# Mutating a minibinder against phosphohistidine phosphatase SixA

The target was the bacterial phosphohistidine phosphatase SixA.

Target sequence: MDLILWRHADAEDGLPDPERKLTPKGRKQAERVAEWLRQRLPGKHAVLASPAARAQQTAEALLPNFKTVPALAPGARPKDILDAAGWPEREGTVVVVGHQPDLGRAAAYLIAGAAGSVSVKKGGLWWIASRTREEGNQTIVRAVISPDLL

Starting binder sequence: SGPRLRRVQRAVLRELRRLARRARDLGNAEHERVARLLRREMRRLARPGVSSATYLEALQGVKHILQDHEFTDISVIERLIAELAA

Structure prediction before any mutation:
């Protein structure tokens, strides 16, 4: 299974928080990363997004018919993210569009099996995979990218 | 209880003021926007008759905005959220 943890791009500041939309910069960031993903994603993949407007708009740059998952709203715990994605048993590739520090905590858990967090830049992503080996399942970091690298 | 909640509300306003000053002191355009938001929310919440529920909603949203701007010093905000939700 491949899991892509994608942080929403740059968003406007204001309240109410769930309605905060991407800035013009954030739209460009999301488009840039979405193009990078389209060149590398398998033809069939799932996109799951937080209900927050900024996450919805980020996901829209990649796939118009993504699934909204309430459990991915800001404050999602690592277990909430992994359960929503079906990690590690789900076959194929799942893109999760969410928030910091939620995604960074999930990534740290997957890599090291412990509490902590890693950085995920706005519009950036961690691409993680589970591979079956003779010794059991292995976690692999395939990529960490951000819009400023593209 | 009423007196405890009013005390927590005053602590919220103090913390918003502190964070607004800190964001301004960082000095870039991104943090200036955060400082302006925090000051606007402080003024809105300070109006007479604003409920504890409104304080809670505002503070939850402020927490998420602070996290979006990489503020790691949010422990006081989290404590105040917990007190308002109790």
């Amino acid at each position: 299974m491949d899991l892509i943890l994608w942080r929403h791009a740059d968003a406007e500041d204001g309240l109410p928080d769930p309605e905060r939309k991407l800035t013009p910069k954030g739209r460009k960031q999301a488009e840039r990363v979405a193009e990078w993903l389209r060149q590398r994603l398998p033809g069939k993949h799932a996109v799951l997004a937080s209900p927050a407007a900024r996450a919805q708009q980020t996901a829209e740059a990649l796939l118009p018919n993504f699934k909204t998952v309430p459990a991915l709203a800001p404050g999602a715990r690592p277990k909430d993210i992994l359960d929503a994605a079906g990690w590690p048993e789900r076959e194929g590739t799942v893109v999760v569009v969410g928030h910091q520090p939620d995604l960074g905590r999930a990534a740290a858990y997957l890599i090291a099996g412990a509490a902590g967090s890693v950085s995920v830049k706005k519009g950036g992503l961690w691409w993680i995979a589970s591979r079956t080996r003779e010794e059991g399942n292995q976690t692999i970091v395939r990529a960490v990218i951000s819009p400023d690298l593209l | 209880s009423g007196p405890r909640l009013r005390r927590v509300q005053r602590a919220v306003l103090r913390e918003l003021r502190r964070l607004a000053r800190r964001a301004r002191d960082l000095g870039n355009a991104e943090h200036e926007r955060v400082a302006r938001l925090l000051r606007r929310e402080m003024r809105r919440l300070a109006r007479p008759g604003v409920s504890s529920a409104t304080y809670l909603e505002a503070l939850q949203g402020v927490k998420h905005i602070l996290q979006d701007h990489e503020f790691t010093d949010i422990s006081v905000i989290e404590r105040l959220i917990a007190e308002l939700a109790a």

Nothing was tested at the bench: every structure and every effect on binding was computed.

## Binder contacts with target Asp13 and its surroundings

Let's talk about p.His69Glu. It was predicted to hurt binding badly relative to the reference, meaning the best design so far, here the starting binder. In binder helix 3, His69 had rested against target Asp13 and hydrogen-bonded to it. Glutamate formed a salt bridge with target Lys122 but sat near target Asp10, where like charges probably repelled. Binder Glu30 also lost its own bridge to that lysine, and binder Ile65 came away from target Gly14.

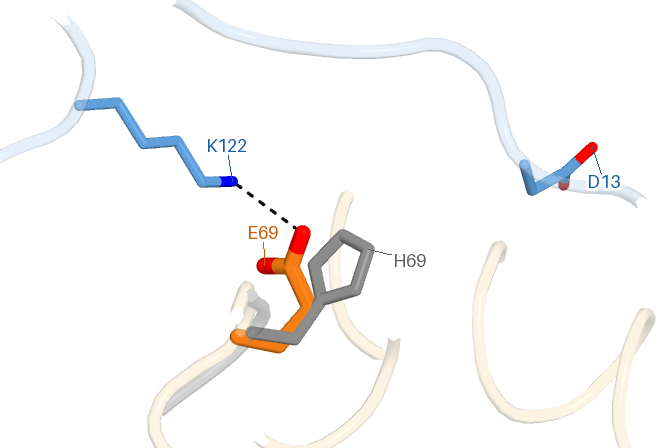
The p.His69Glu site, with the old side chain in gray, the new one in orange, and target Asp13 and Lys122 in blue. The close-ups each come from a single predicted structure, whose polar contacts are dashed; only those that persist from model to model count as bonds in the text.

For p.Arg33Phe, predicted affinity declined from the reference. Arg33, in binder helix 2, had formed a salt bridge with target Asp13, whereas phenylalanine merely lay against it. An uncharged ring was probably a poor substitute for a positive charge beside that carboxylate.

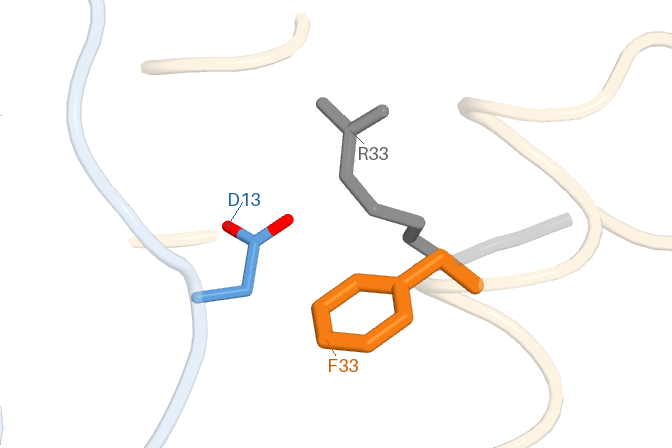
The p.Arg33Phe mutation beside target Asp13.

With p.Ile65Trp and p.Glu70Trp, the binder was expected to grip the target far less well. Ile65, in binder helix 3, had nestled against target Gly14 and Arg20, while Glu70, in the following loop, had paired with the positive charge of target Arg7. The new design could not be placed reliably on the target. Excess bulk and the lost charge were both plausible causes.

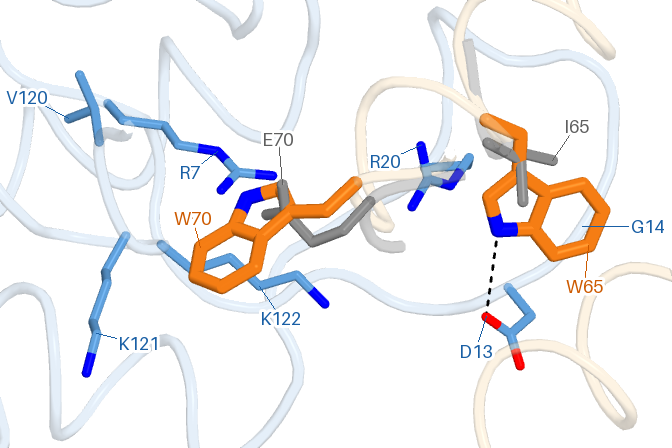
The p.Ile65Trp and p.Glu70Trp sites, with target residues including Arg7, Gly14 and Arg20.

Consider p.Val12Ala with p.Glu30Asp, which left predicted binding about the same. Position 12, in binder helix 1, made no lasting target contact with either side chain. In helix 2, shortening binder Glu30 exchanged its salt bridge to target Lys122 for a glancing touch on target Asp13, suggesting that this bridge was dispensable. Neither mutation was kept.

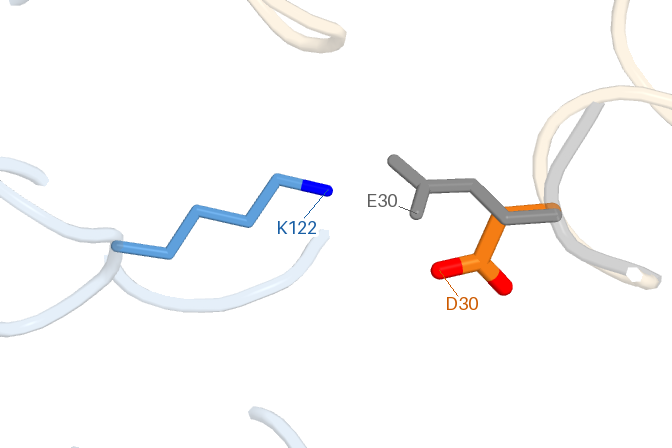
The p.Glu30Asp mutation with target Lys122.

## Binder helix 3 and the neighbouring helix and loop

Computed affinity for p.Glu41Ile with p.Gln67Phe fell below the reference. Binder position 41, in helix 2, still leaned on target Leu15, and position 67, in helix 3, still met target Pro101. Hydrophobic side chains would seem to suit such nonpolar partners, but binder Asp68 lost its backbone hydrogen bond with target Arg7 and its hydrogen bond to target His8. That disturbance may have caused the decline, although it could not be assigned to either mutation.

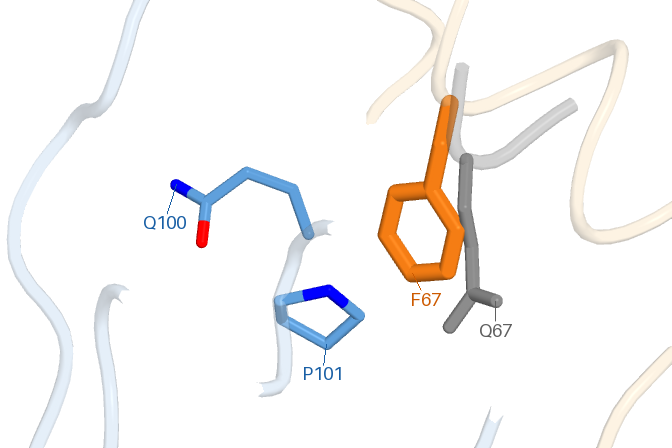
The p.Gln67Phe mutation beside target Gln100 and Pro101.

With p.Asp68Glu and p.Glu70Asp, the modelled grip was much weaker. Binder Glu68 preserved the aspartate's hydrogen bonds with target Arg7 and His8 and its salt bridges to target Arg20 and Arg54. However, the longer side chain also pressed against target His8 and Arg54 and approached the negative charge of target Asp17. Binder Asp70 failed to keep the bridge to target Arg7, and binder Ile65 left target Gly14. Conserving charge was not enough, perhaps because the extra length at position 68 disturbed the fit.

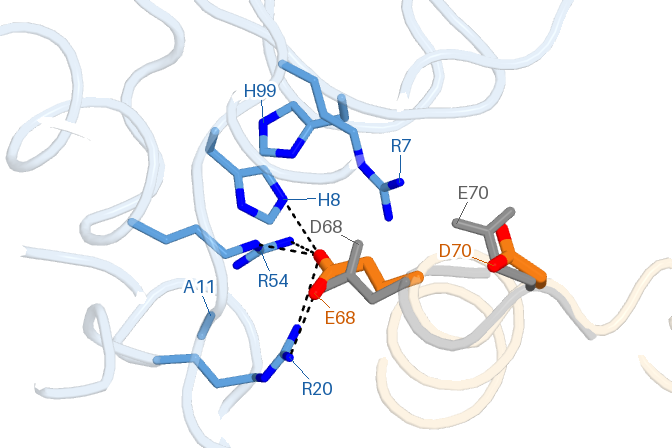
The p.Asp68Glu and p.Glu70Asp sites, with target residues including Arg7, His8, Arg20 and Arg54.

Let's turn to p.Ile65Gln with p.Gln67Phe, which made little difference to predicted binding. Binder Gln65 retained the packing against target Gly14 and Arg20, and its amide added a hydrogen bond to the glycine's backbone. Binder Phe67 met target Pro101, as glutamine had. Elsewhere, binder Arg33 gained a salt bridge to target Asp10 and a hydrogen bond to the backbone of target Ala11. Against this, binder Glu30 neared the like charge of target Asp10, and binder His69 stopped packing against target Asp13. Gains and losses may have cancelled, and the starting binder remained the reference.

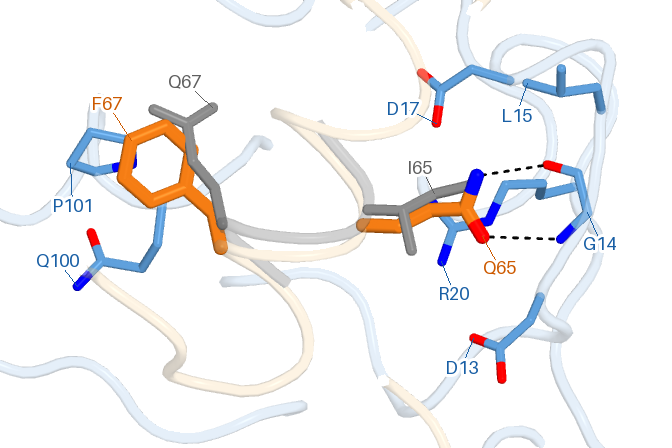
The p.Ile65Gln and p.Gln67Phe sites, with target residues including Gly14, Arg20 and Pro101.

## Charged side chains across the binding face

For p.Arg33Tyr, predicted affinity dropped steeply. Tyrosine could not reproduce the salt bridge from binder Arg33 to target Asp13, and no dependable bound arrangement emerged. As with phenylalanine, losing the positive charge probably mattered, but the contacts did not explain why tyrosine cost more.

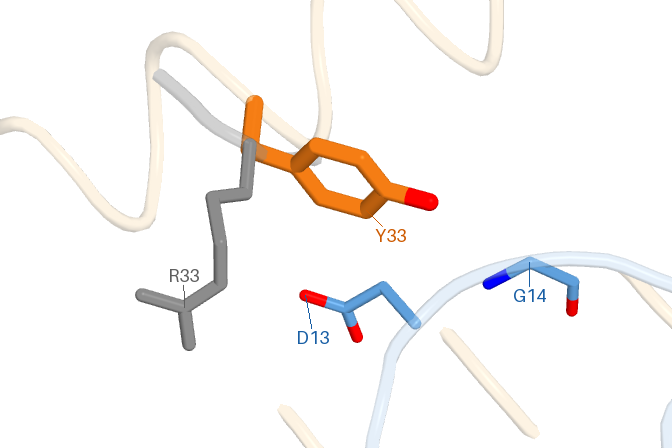
The p.Arg33Tyr mutation beside target Asp13 and Gly14.

Carrying p.Glu30Asp and p.His69Leu, the binder was predicted to hold the target far more weakly. In the reference, binder Glu30 had paired with target Lys122 and binder His69 had hydrogen-bonded to target Asp13. The new complex was too uncertain to read. Because p.Glu30Asp had been tolerated earlier, suspicion fell on the leucine, whose side chain cannot form hydrogen bonds.

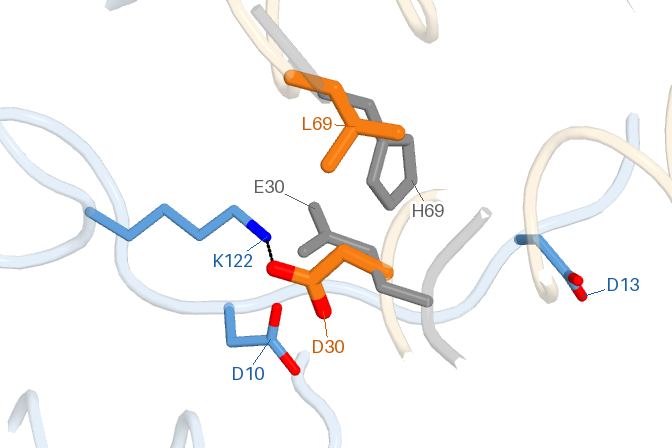
The p.His69Leu and p.Glu30Asp sites with target Asp10, Asp13 and Lys122.

Now take p.Glu30Tyr with p.Asp68Asn, which greatly harmed predicted binding. These mutations neutralized the binder charges facing target Lys122 and the target's Arg20 and Arg54, respectively, and left the binder's placement unresolved. Asparagine has nearly the shape of aspartate but cannot form salt bridges, making it a likely culprit, though the bulky tyrosine may have contributed.

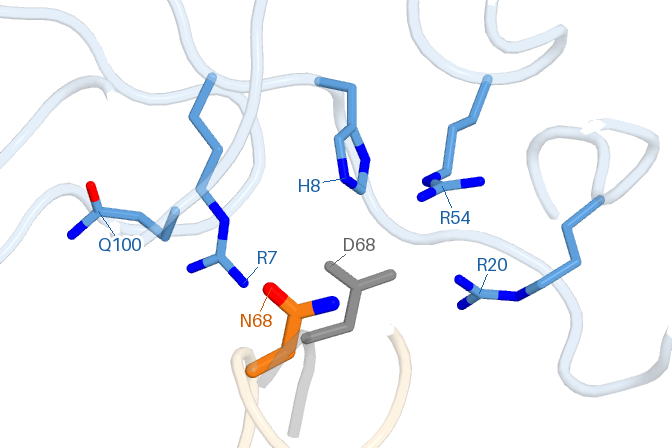
The p.Asp68Asn mutation, overlaid on the earlier design's pose, with target Arg7, His8, Arg20, Arg54 and Gln100.

The affinity computed for p.Glu41Trp was lower than that of the reference. Binder Trp41 lay against target Leu15 just as glutamate had, so the contacts offered no explanation. Both designs with a hydrophobic residue here had lost ground, hinting that the position preferred a polar or charged side chain despite its nonpolar neighbour.

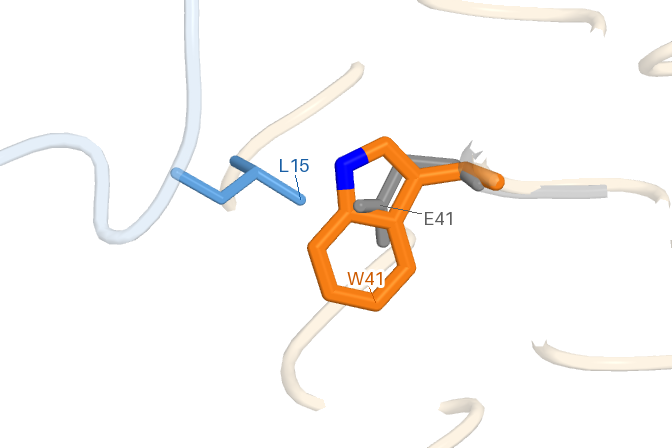
The p.Glu41Trp mutation beside target Leu15.

With p.Ile65Thr and p.Asp68Ser, the expected grip weakened sharply. Where isoleucine had packed, binder Thr65 only grazed target Gly14 and Arg20, along with Asp13 and Asp17. Binder Ser68 kept the backbone hydrogen bond with target Arg7 but gave up the links to target His8, Arg20 and Arg54. The salt bridges of binder Glu30 and Glu70 also disappeared. New contacts from binder Leu37 to target Asp13 and from binder Met42 to target Leu15 did not compensate. A short, neutral serine probably served this basic pocket poorly, although its effect was not isolated.

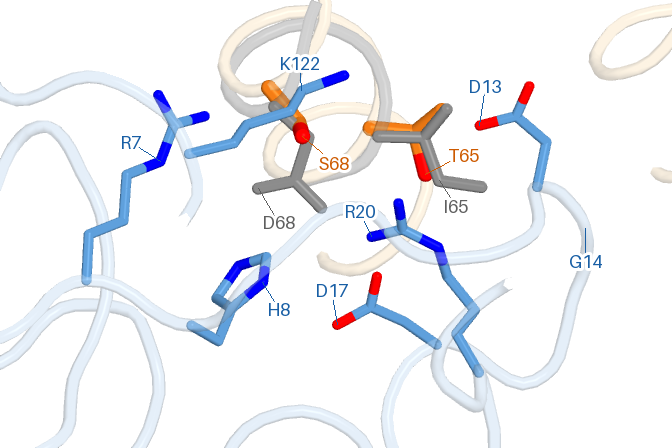
The p.Asp68Ser and p.Ile65Thr sites, with target residues including Arg7, His8, Gly14 and Arg20.

Let's look at p.Arg33Tyr with p.Glu70Met, a pair predicted to damage binding severely. It removed the binder charges that had paired with target Asp13 and Arg7, and no trustworthy complex was obtained. The tyrosine had already been very costly alone, so this design revealed little about methionine.

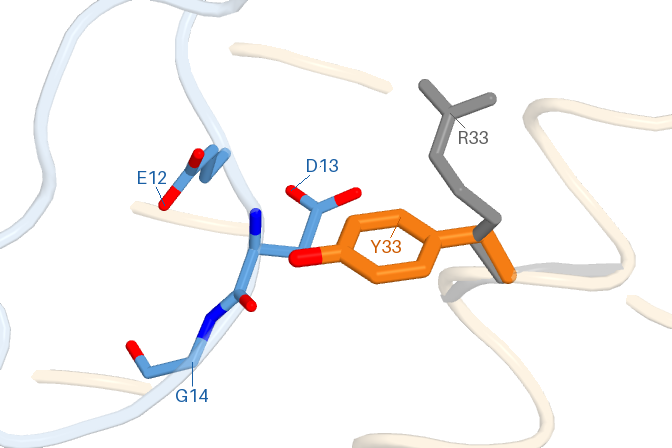
The p.Arg33Tyr mutation, overlaid on the earlier design's pose, with target Glu12, Asp13 and Gly14.

For p.Arg33Leu with p.Glu70Met, modelled affinity lay far below the reference, which was still the starting binder. Nonpolar side chains replaced the salt-bridge partners of target Asp13 and Arg7, and the binding mode was again uncertain. Using an aliphatic residue instead of a ring at binder position 33 brought no rescue, consistent with a need for complementary charge.

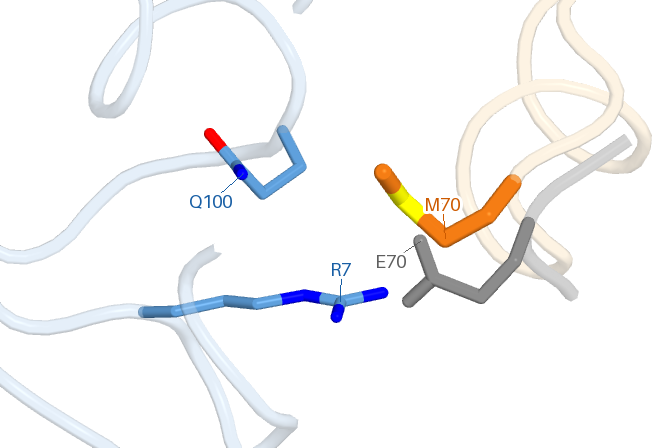
The p.Glu70Met mutation with target Arg7 and Gln100.

## Along the target from Asp13 to Arg20

With p.His64Tyr, the binder was predicted to grip about as well as before. His64, in binder helix 3, had sat against target Asp17 and Pro74 and hydrogen-bonded to the aspartate. Tyrosine preserved the packing and bonded to the proline's backbone instead. One polar ring apparently could stand in for another, but the mutation was not carried forward.

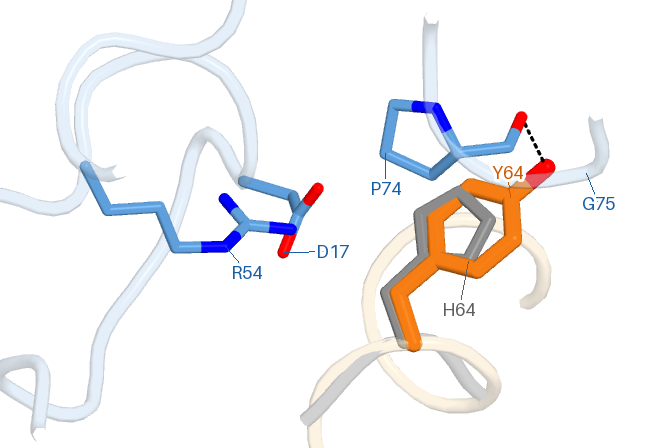
The p.His64Tyr mutation with target Asp17, Arg54, Pro74 and Gly75.

Let's talk about p.Leu37Phe. It helped predicted binding, and this design became the reference. Leu37, in binder helix 2, had contacted target Gly14, whereas phenylalanine spread across target Asp13, Gly14 and Leu15. Glycine leaves the backbone accessible, so a broad, flat ring plausibly covered this loop better. Binder Arg33 also gained a salt bridge to target Asp10 and a hydrogen bond to the backbone of target Ala11, although it came near the positive charge of target Lys122.

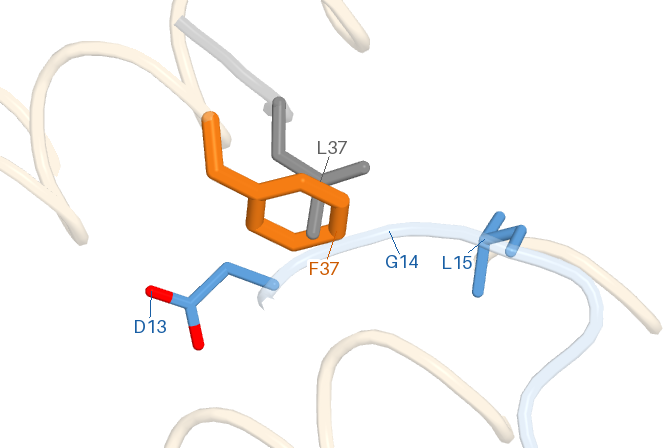
The p.Leu37Phe mutation beside target Asp13, Gly14 and Leu15.

For p.Ile65Val with p.Glu70Asp, computed affinity improved over the Phe37 reference, and both mutations were kept. In that reference, binder Ile65 had touched target Asp13, Gly14 and Arg20; the smaller valine retained all but the glycine. Binder Asp70 maintained the salt bridge to target Arg7, which it had not done alongside p.Asp68Glu, while binder Arg40 lost a hydrogen bond to the backbone of target Asp13. These contacts did not explain the gain. Shorter side chains may have sacrificed less flexibility on binding, but neither mutation could be credited alone.

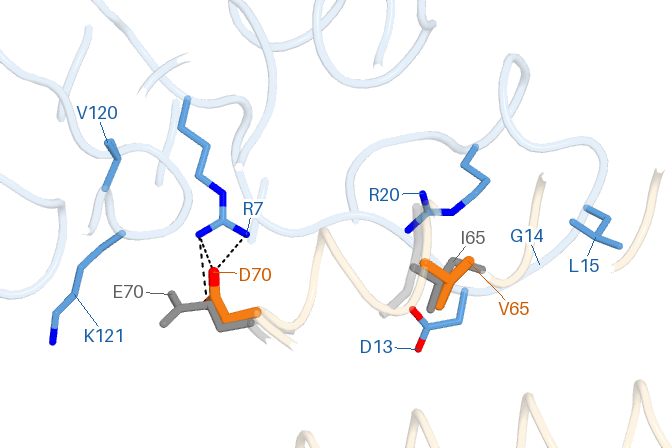
The p.Ile65Val and p.Glu70Asp sites, with target residues including Arg7, Asp13, Gly14 and Arg20.

With p.Ser75Ala added, the predicted grip stayed about the same. Position 75 lay in binder helix 4, where neither serine nor alanine engaged the target consistently, so the hydroxyl probably had little to offer the interface. The mutation was not retained.

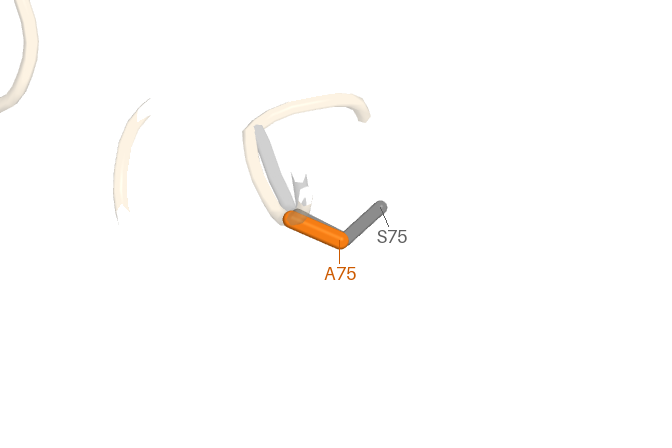
The p.Ser75Ala site, with no target residue near enough to be drawn.

## The interface as a whole

The best design carried p.Leu37Phe, p.Ile65Val and p.Glu70Asp. It was predicted to bind far better than the starting binder, and its interface was modelled with confidence.

Final binder sequence: SGPRLRRVQRAVLRELRRLARRARDLGNAEHERVARFLRREMRRLARPGVSSATYLEALQGVKHVLQDHDFTDISVIERLIAELAA

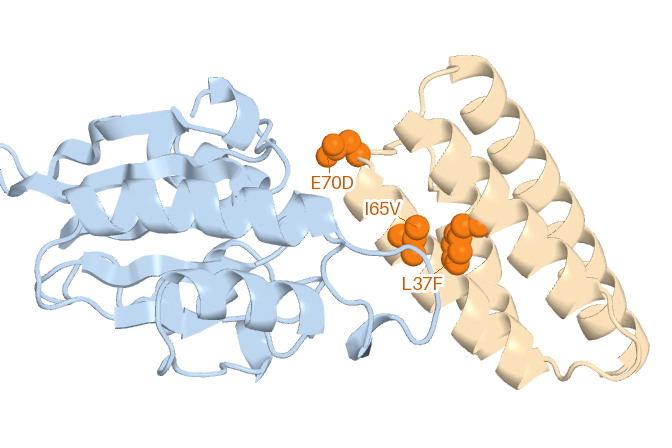
The final complex, with the target in pale blue, the binder in pale orange, and the side chains changed from the start as orange spheres.

Against SixA, the predictions favored matched charges at a suitable reach. Binder Asp68 appeared to anchor the interface among target Arg7, His8, Arg20 and Arg54: every design replacing it fared far worse, although each carried a second mutation. An acid at binder position 70 suited target Arg7. Facing target Asp10 and Asp13, the preferred binder residues were a positive Arg33 and a hydrogen-bonding His69.

For packing, the predictions favored phenylalanine at binder position 37, over the target loop around Gly14, and a compact valine at 65 in combination with Asp70. Binder position 64 accepted histidine or tyrosine, and position 30 tolerated a shorter acid. Nothing tried improved on binder Glu41 against target Leu15 or binder Gln67 against target Pro101.

The changes to avoid, on this computed evidence, were uncharged residues at binder position 33, an acid at 69 and tryptophan at 41. Paired mutations also argued, less directly, against a longer or neutral side chain at 68, leucine at 69, great bulk at 65 and nonpolar residues at 70.